The target is a bacterial SCP orthologue domain-containing protein from Actinomycetota, possibly a single domain of it: MARRRIKQPDGAAAIAAVRASGLDSADEETLATASRYLLEELAERAPGNSVEVRVPPYGATQCIEGPRHTRGTPPNTVEMNPDTWFALATGELSWSQALAEAKVLASGTRADLSEVLPLF

The starting binder is a nanobody (VHH): QVQLQESGGGLVQAGGSLRLSCAASGRTDDIDVMGWFRQAPGKEREFVAAIIWDIDYTYDADSVKGRFAISRDNAKNTVYLQMNSLKPEDTAVYYCAASLRPVISLKPSLYDYWGQGTQVTVSS

In silico complex, binder last:
């Protein structure tokens, strides 16, 4: 039962609506839905618990196989605002550019999404 | 049908602490997000904190960050708001809210269910 997941038609519609309006004019409900849908896609395409990706305020996910931090090591985390997340996930912004422009906060030696982005 | 019941409000001196609780009952299977809003007299209801139930992700408003912490108890279908270092500006009616959507929002419009509110008064 996937009642707590955003279904593909709803996610696709949200992405299309954000693209049509532009990020500056995007409806909050629509951007939140798109942001969450893209996080679910990331976790499905790169399953694992080694990196936590946070997109406040809307949500977060874990992804990418590898060692967990359960033995006292700080977690690998990536945090960004929804505008940056949307741009990275849709290919409008590259991972290296997002880092260079300080649009993402990456902490930990494995906090690198370059091999799993873009999602579209 | 989901019912939300807040408790734990009251009067406290500035610098003190309170712990609010919100118990969910009824058809709780579909709830993805629970959180807290507050409303001071003459002001609009404002976001305080929320949690995405399944992944234990939380978000706090800037005005309370570092002072308030939201948490949950799965076994009791309950969320808590630990409020520390309370200020007179925190005086408000605190409302529990729940959403059927898997996203946290700062706007009340994304929340489907609401409690009746509990008064928190912080005296100087």
């Amino acid at each position: 039962m996937a009642r707590r997941r955003i279904k593909q038609p709803d996610g696709a519609a949200a992405i299309a609506a954000v693209r049509a309006s532009g990020l500056d004019s995007a409806d909050e409900e629509t951007l939140a839905t798109a942001s969450r849908y893209l996080l679910e896609e990331l976790a499905e395409r790169a399953p694992g618990n080694s990196v936590e990706v946070r997109v406040p305020p809307y949500g977060a996910t874990q992804c990418i196989e590898g060692p967990r931090h359960t033995r006292g090591t700080p977690p690998n985390t990536v945090e960004m605002n929804p505008d940056t997340w949307f741009a990275l996930a849709t290919g409008e912004l590259s991972w290296s550019q997002a880092l260079a422009e300080a649009k993402v906060l990456a902490s930990g030696t494995r906090a690198d999404l370059s091999e799993v982005l873009p999602l579209f | 049908q989901v019912q939300l019941q807040e408790s734990g409000g009251g009067l406290v001196q500035a610098g003190g602490s309170l712990r609010l609780s919100c118990a969910a009952s009824g058809r709780t299977d579909d709830i993805d997000v629970m959180g807290w809003f507050r409303q001071a007299p003459g002001k609009e209801r404002e976001f305080v904190a929320a949690i995405i139930w399944d992944i234990d992700y939380t978000y706090d408003a800037d005005s309370v960050k570092g002072r308030f912490a939201i948490s949950r108890d799965n076994a009791k279908n309950t969320v808590y708001l630990q409020m520390n270092s309370l200020k007179p500006e925190d005086t408000a009616v605190y409302y529990c809210a729940a959403s059927l959507r898997p996203v946290i929002s700062l706007k009340p419009s994304l929340y489907d269910y609401w409690g009746q509110g509990t008064q928190v008064t912080v005296s100087s």

Numbering runs sequentially along each chain, without an antibody scheme. The site combines a helical face (target Glu28, Glu29, Ala32 and Arg36), a loop leading into a strand (Pro56 to Ala60), and Ile6 near the N-terminus. The nanobody's CDR2 lies against the loop and strand, while CDR3 reaches from that loop across the helical face. All structures and binding effects here are model predictions, so experiments could tell a different story.

## Variant 1: CDR1 and position 102

Asp29Ser and Asp32Asn change CDR1 residues with no stable target contact, while Pro102Ala replaces a CDR3 proline resting on target Ile6 and Arg36. The combination is predicted to weaken binding relative to the start and is dropped. No reliable pose emerges. Losing the proline's packing or rigidity may matter, but the mutations cannot be separated.

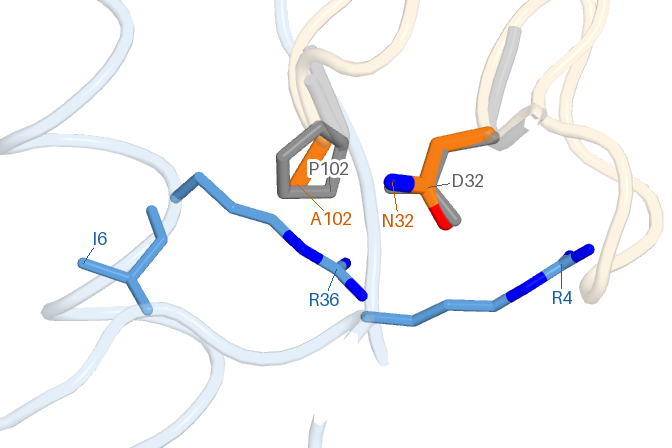
Pro102Ala and Asp32Asn overlaid on the earlier pose near target Arg4, Ile6 and Arg36, with old side chains gray, new ones orange and target residues blue. Throughout, dashed lines are the polar contacts of just the one model drawn; only those that persist from model to model count as bonds in the text.

## Variant 2: position 52

Ile52Ala trims a CDR2 side chain that only grazes target Tyr58 and Gly59. This is expected to help, and it becomes the best design so far. Ala52 has no lasting contact, but binder Ile55 now packs against target Ala60. Less bulk may let CDR2 settle against the strand.

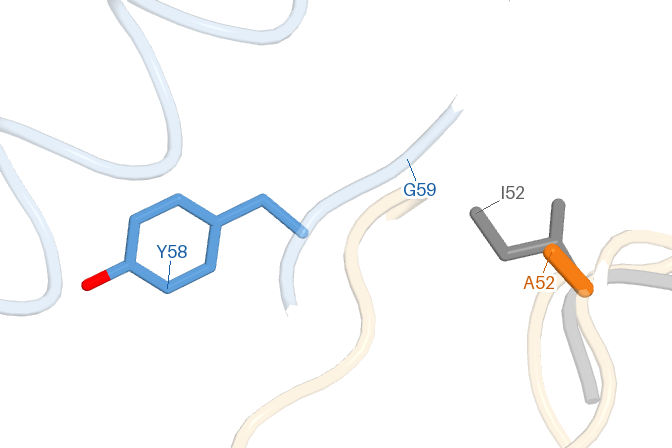
Ile52Ala beside target Tyr58 and Gly59.

## Variant 3: position 106

Leu106Ile alters a CDR3 residue packed against target Pro57. The swap is predicted to be harmful, so leucine stays. The binder can no longer be placed with confidence. Both residues are hydrophobic, which suggests that branching closer to the backbone fits poorly here.

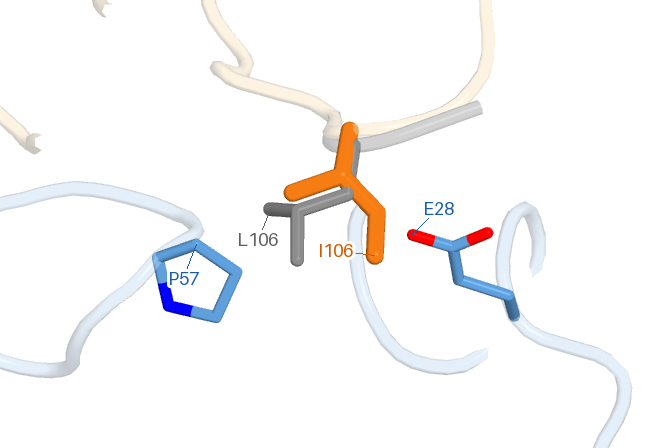
Leu106Ile with target Glu28 and Pro57.

## Variant 4: position 59

Tyr59Trp enlarges the CDR2 ring lying on target Pro56 and Pro57. It is predicted to diminish binding and is not kept. The pose is uncertain, though the larger ring may be hard to accommodate in this sequence background.

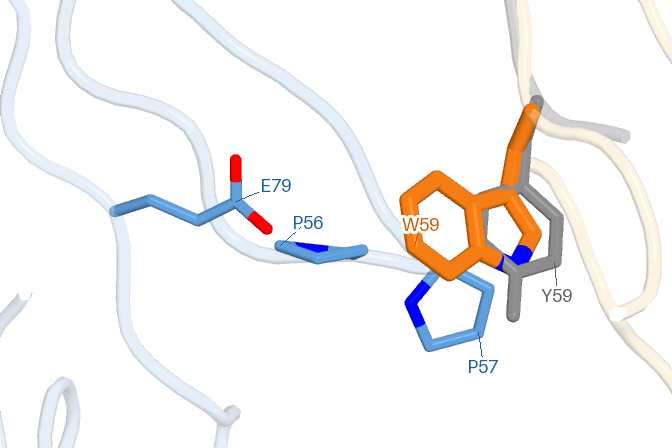
Tyr59Trp with target Pro56, Pro57 and Glu79.

## Variant 5: position 104

Ile104Val shortens a CDR3 residue that touches target Pro57 and shares a backbone hydrogen bond with target Tyr58. This is expected to hurt, and isoleucine remains. Valine preserves those contacts, while binder Asp54 switches its salt bridge from target Arg36 to Arg5. The cost may therefore come from a shift elsewhere in the interface.

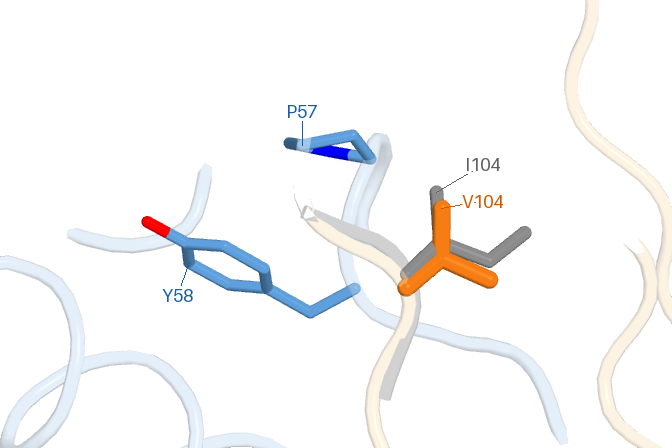
Ile104Val beside target Pro57 and Tyr58.

## Variant 6: positions 32 and 102

Asp32Ser comes with Pro102Phe. In the best design so far, Asp32 pairs with target Arg5, and Pro102 contacts target Arg5, Ile6 and Arg36, hydrogen bonding to Arg36 through its backbone. The pair is predicted to weaken binding and is discarded.

Ser32 has no steady partner, and Phe102 holds only Arg36. Binder Ile55 also leaves target Ala60, and Ile104 loses its backbone bond to target Tyr58. Lost charge, added bulk or both could be responsible.

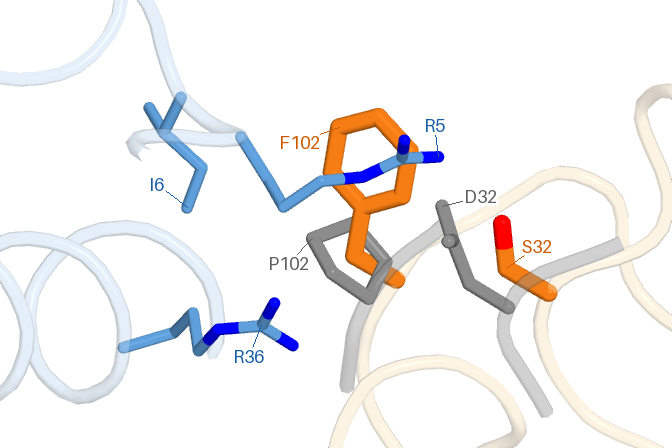
Pro102Phe and Asp32Ser near target Arg5, Ile6 and Arg36.

## Variant 7: CDR2 and position 101

Asp54Ser, Tyr57Ser and Arg101Lys arrive together. Binder Asp54 and Arg101 form salt bridges with target Arg36 and Glu29 respectively, and Tyr57 covers target Pro57, Gly59 and Ala60. The set is expected to hurt badly and is rejected. There is no dependable pose, plausibly because CDR2 gives up both a charge and a broad packing surface.

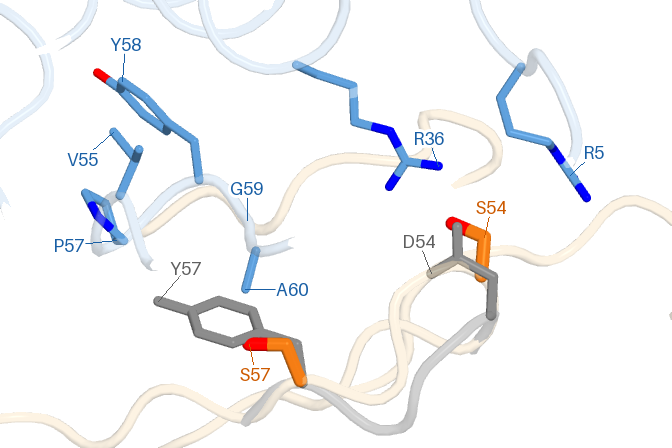
Tyr57Ser and Asp54Ser overlaid on the earlier pose near target Arg5, Arg36 and Pro57 to Ala60.

## Variant 8: positions 59 and 102

Tyr59Gln replaces the ring on target Pro56 and Pro57, and Pro102Val replaces the proline against target Arg5, Ile6 and Arg36. Predicted binding falls sharply, so neither is kept. The model finds no convincing placement. Reduced aromatic packing and an altered CDR3 shape are both possible causes.

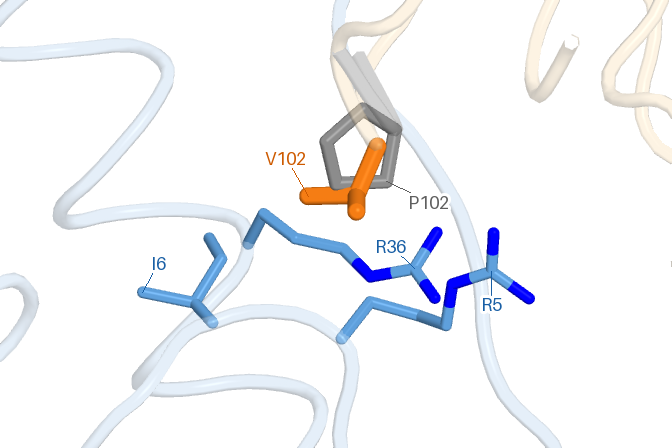
Pro102Val overlaid on the earlier pose near target Arg5, Ile6 and Arg36.

## Variant 9: positions 59, 102 and 109

Tyr59Trp is now combined with Pro102Asp and Ser109Arg. Tyr59 sits on target Pro56 and Pro57, Pro102 meets target Arg5, Ile6 and Arg36, and Ser109 in CDR3 has no stable contact. Together they are predicted to strengthen binding, and all three carry forward.

Asp102 forms a salt bridge with target Arg36, Arg109 forms one with target Glu29, and Trp59 stays on the prolines. Binder Tyr57 gains a hydrogen bond to the target's Pro57 backbone, and Val103 and Ile104 pack against target Tyr58, although Lys107 loses its bridge to target Glu28. Since Tyr59Trp alone is expected to hurt, the new charge pairs are the likelier source of the gain.

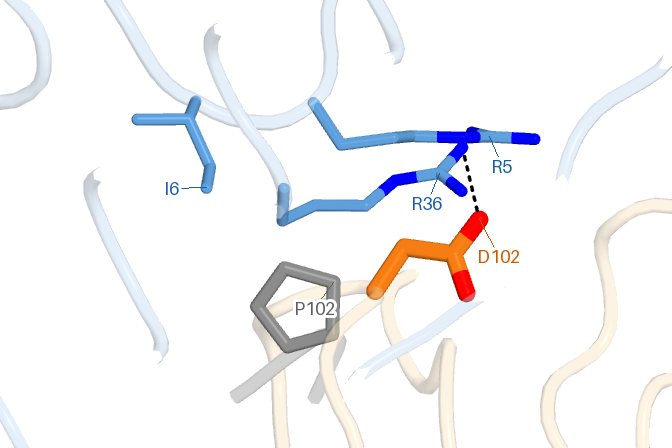
Pro102Asp with target Arg5, Ile6 and Arg36.

## Variant 10: position 100

Leu100Arg changes a CDR3 residue with no consistent target contact. It is predicted to boost binding greatly and joins the best design so far. Arg100 has no steady target partner either, and the only addition is binder Asp54 packing against target Thr61. The contacts do not explain so large an effect.

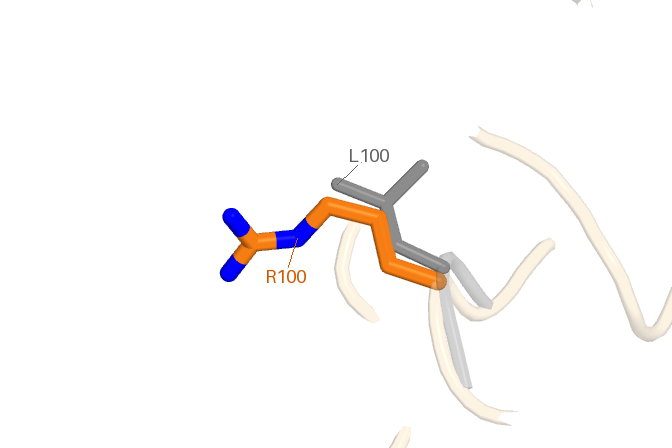
Leu100Arg, with no target residue close enough to draw.

## Variant 11: position 102

Asp102Asn neutralizes a residue that pairs with target Arg36 but also lies near the like-charged target Glu40. The mutation is predicted to be harmful, so aspartate stays. Asn102 touches target Arg5 and Arg36 and keeps the backbone hydrogen bond, but the salt bridge disappears. Binder Asp54 also loses its packing against target Arg36 and its contacts with Thr61. Attraction to Arg36 apparently outweighs repulsion from Glu40.

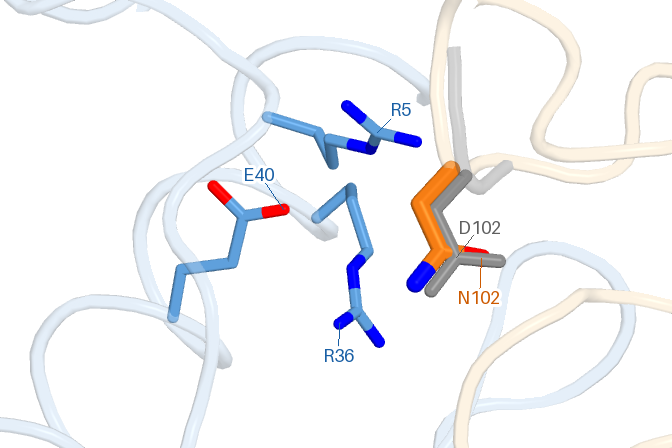
Asp102Asn near target Arg5, Arg36 and Glu40.

## Variant 12: positions 53 and 109

Trp53Glu replaces a CDR2 ring lying against target Arg3, while Arg109Asn replaces the partner of target Asp27 and Glu29. The pair is predicted to be helpful, and both are adopted. Glu53 forms a salt bridge with Arg3, Asn109 hydrogen bonds to Glu29, and binder Asp54 now engages target Met1. A better match to the basic N-terminus may more than repay the bridges lost at 109.

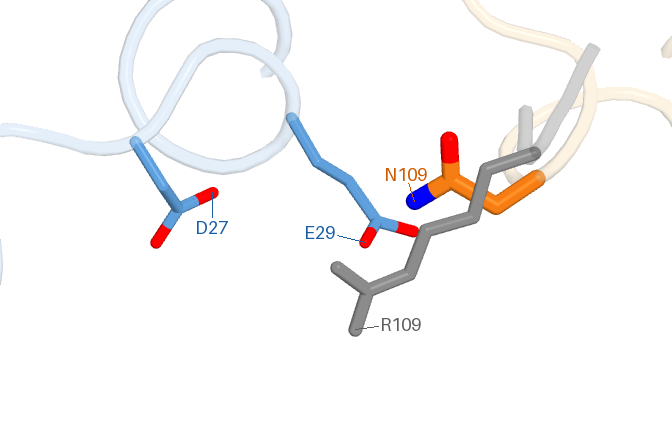
Arg109Asn beside target Asp27 and Glu29.

## Variant 13: positions 32 and 54

Asp32Glu lengthens an acid now paired with target Arg3. Asp54Asn neutralizes one that bridges to target Arg36 and hydrogen bonds to target Thr61 and the Met1 backbone. This is predicted to weaken binding substantially, and both aspartates stay.

Glu32 has no stable contact, and Asn54 merely brushes the target. Binder Asp30 and Ile31 lose their links to target Arg4 and Arg3, although Arg101 regains a bridge to target Glu29. Side-chain reach, charge or both probably matter for holding the N-terminus.

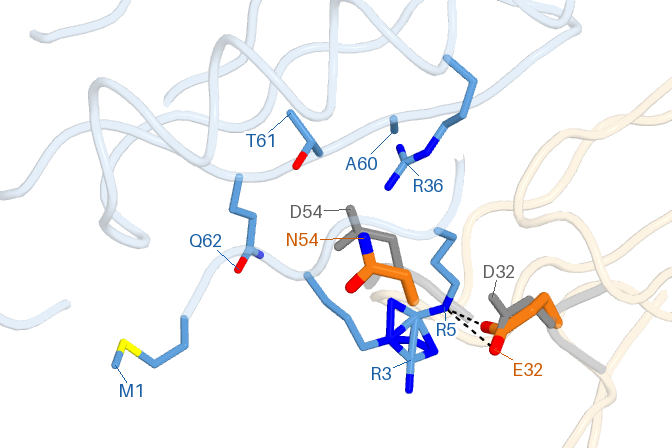
Asp54Asn and Asp32Glu near target Met1, Arg3, Arg36 and Thr61.

## Variant 14: positions 57, 104 and 110

Tyr57Lys, Ile104Val and Leu110Phe change residues that contact the target's Pro57 to Ala60 stretch, Tyr58 and Glu29, respectively. The trio is predicted to be very harmful and is dropped. No trustworthy pose results. Ile104Val is already unfavorable in an earlier background, and lysine probably substitutes poorly for a flat ring, but the blame cannot be apportioned.

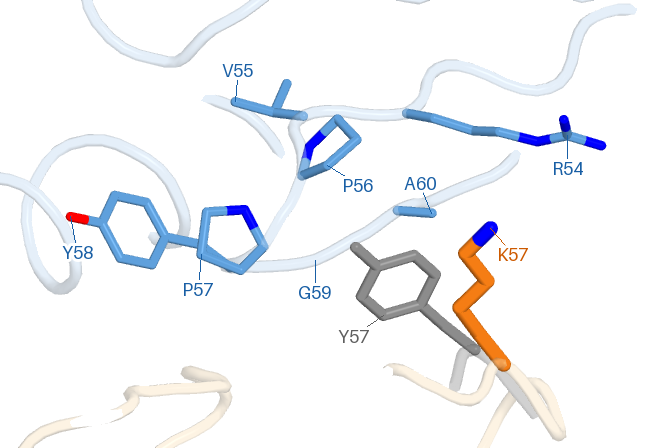
Tyr57Lys overlaid on the earlier pose along target Arg54 to Ala60.

## Variant 15: position 53

Glu53Ile puts a hydrophobic residue in place of the acid paired with target Arg3. It is predicted to diminish binding markedly, so glutamate remains. Ile53 finds no steady partner, and binder Asp30, Ile31 and Asp54 lose polar links to the target's N-terminus, while Asp32 picks up target Arg5. This suggests that Glu53 helps position that whole segment.

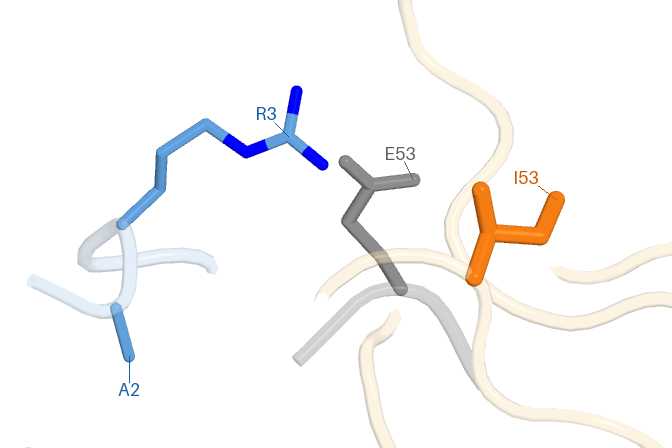
Glu53Ile beside target Ala2 and Arg3.

## Variant 16: positions 103 and 104

Val103Tyr and Ile104Tyr enlarge neighboring CDR3 residues. Both touch target Tyr58, and Val103 also meets target Ala32 and Arg36. The pair is expected to hurt considerably and is not kept. The pose becomes unreliable, perhaps because the rings crowd the space between helix and strand.

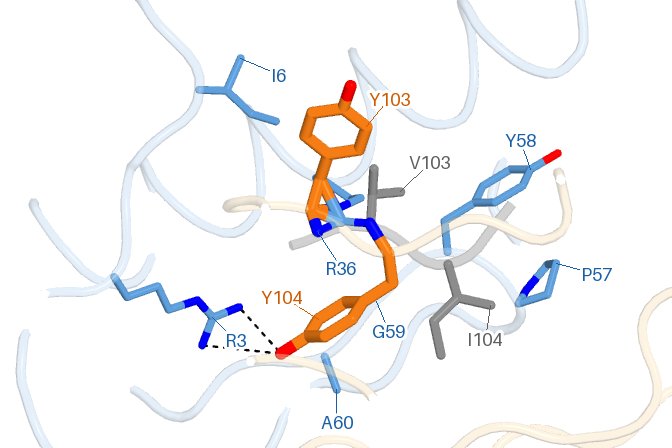
Val103Tyr and Ile104Tyr near target Arg36, Pro57 and Tyr58.

## The resulting design

Variant 12 is the best overall and is predicted to bind far better than the start. It carries Ile52Ala, Trp53Glu, Tyr59Trp, Leu100Arg, Pro102Asp and Ser109Asn.

Its sequence is: QVQLQESGGGLVQAGGSLRLSCAASGRTDDIDVMGWFRQAPGKEREFVAAIAEDIDYTWDADSVKGRFAISRDNAKNTVYLQMNSLKPEDTAVYYCAASRRDVISLKPNLYDYWGQGTQVTVSS

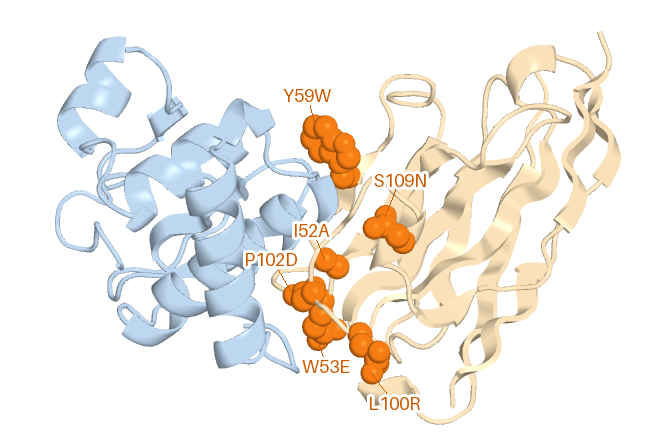
The whole final complex, with the target pale blue, the binder pale orange and side chains that differ from the start as orange spheres.

The predictions favor acids facing the target's arginines: binder Asp30, Asp32 and Glu53 toward Arg3 and Arg4, and binder Asp54 and Asp102 toward Arg36. Single mutations support this most directly at 53 and 102. Opposite target Glu28 and Glu29, the neutral polar Ser105 and Asn109 supply hydrogen bonds.

Along target Pro56 to Ala60, the predictions favor aromatic rings at binder 57 and 59 and aliphatic residues at 55, 103, 104 and 106, with Ile104 bonded backbone to backbone with target Tyr58. They also prefer a small residue at 52 and arginine at 100, though neither steadily touches the target. They argue against neutralizing the interface acids, stripping the rings at 57 and 59, or putting tyrosines at both 103 and 104, and even conservative swaps at 104 and 106 are expected to hurt.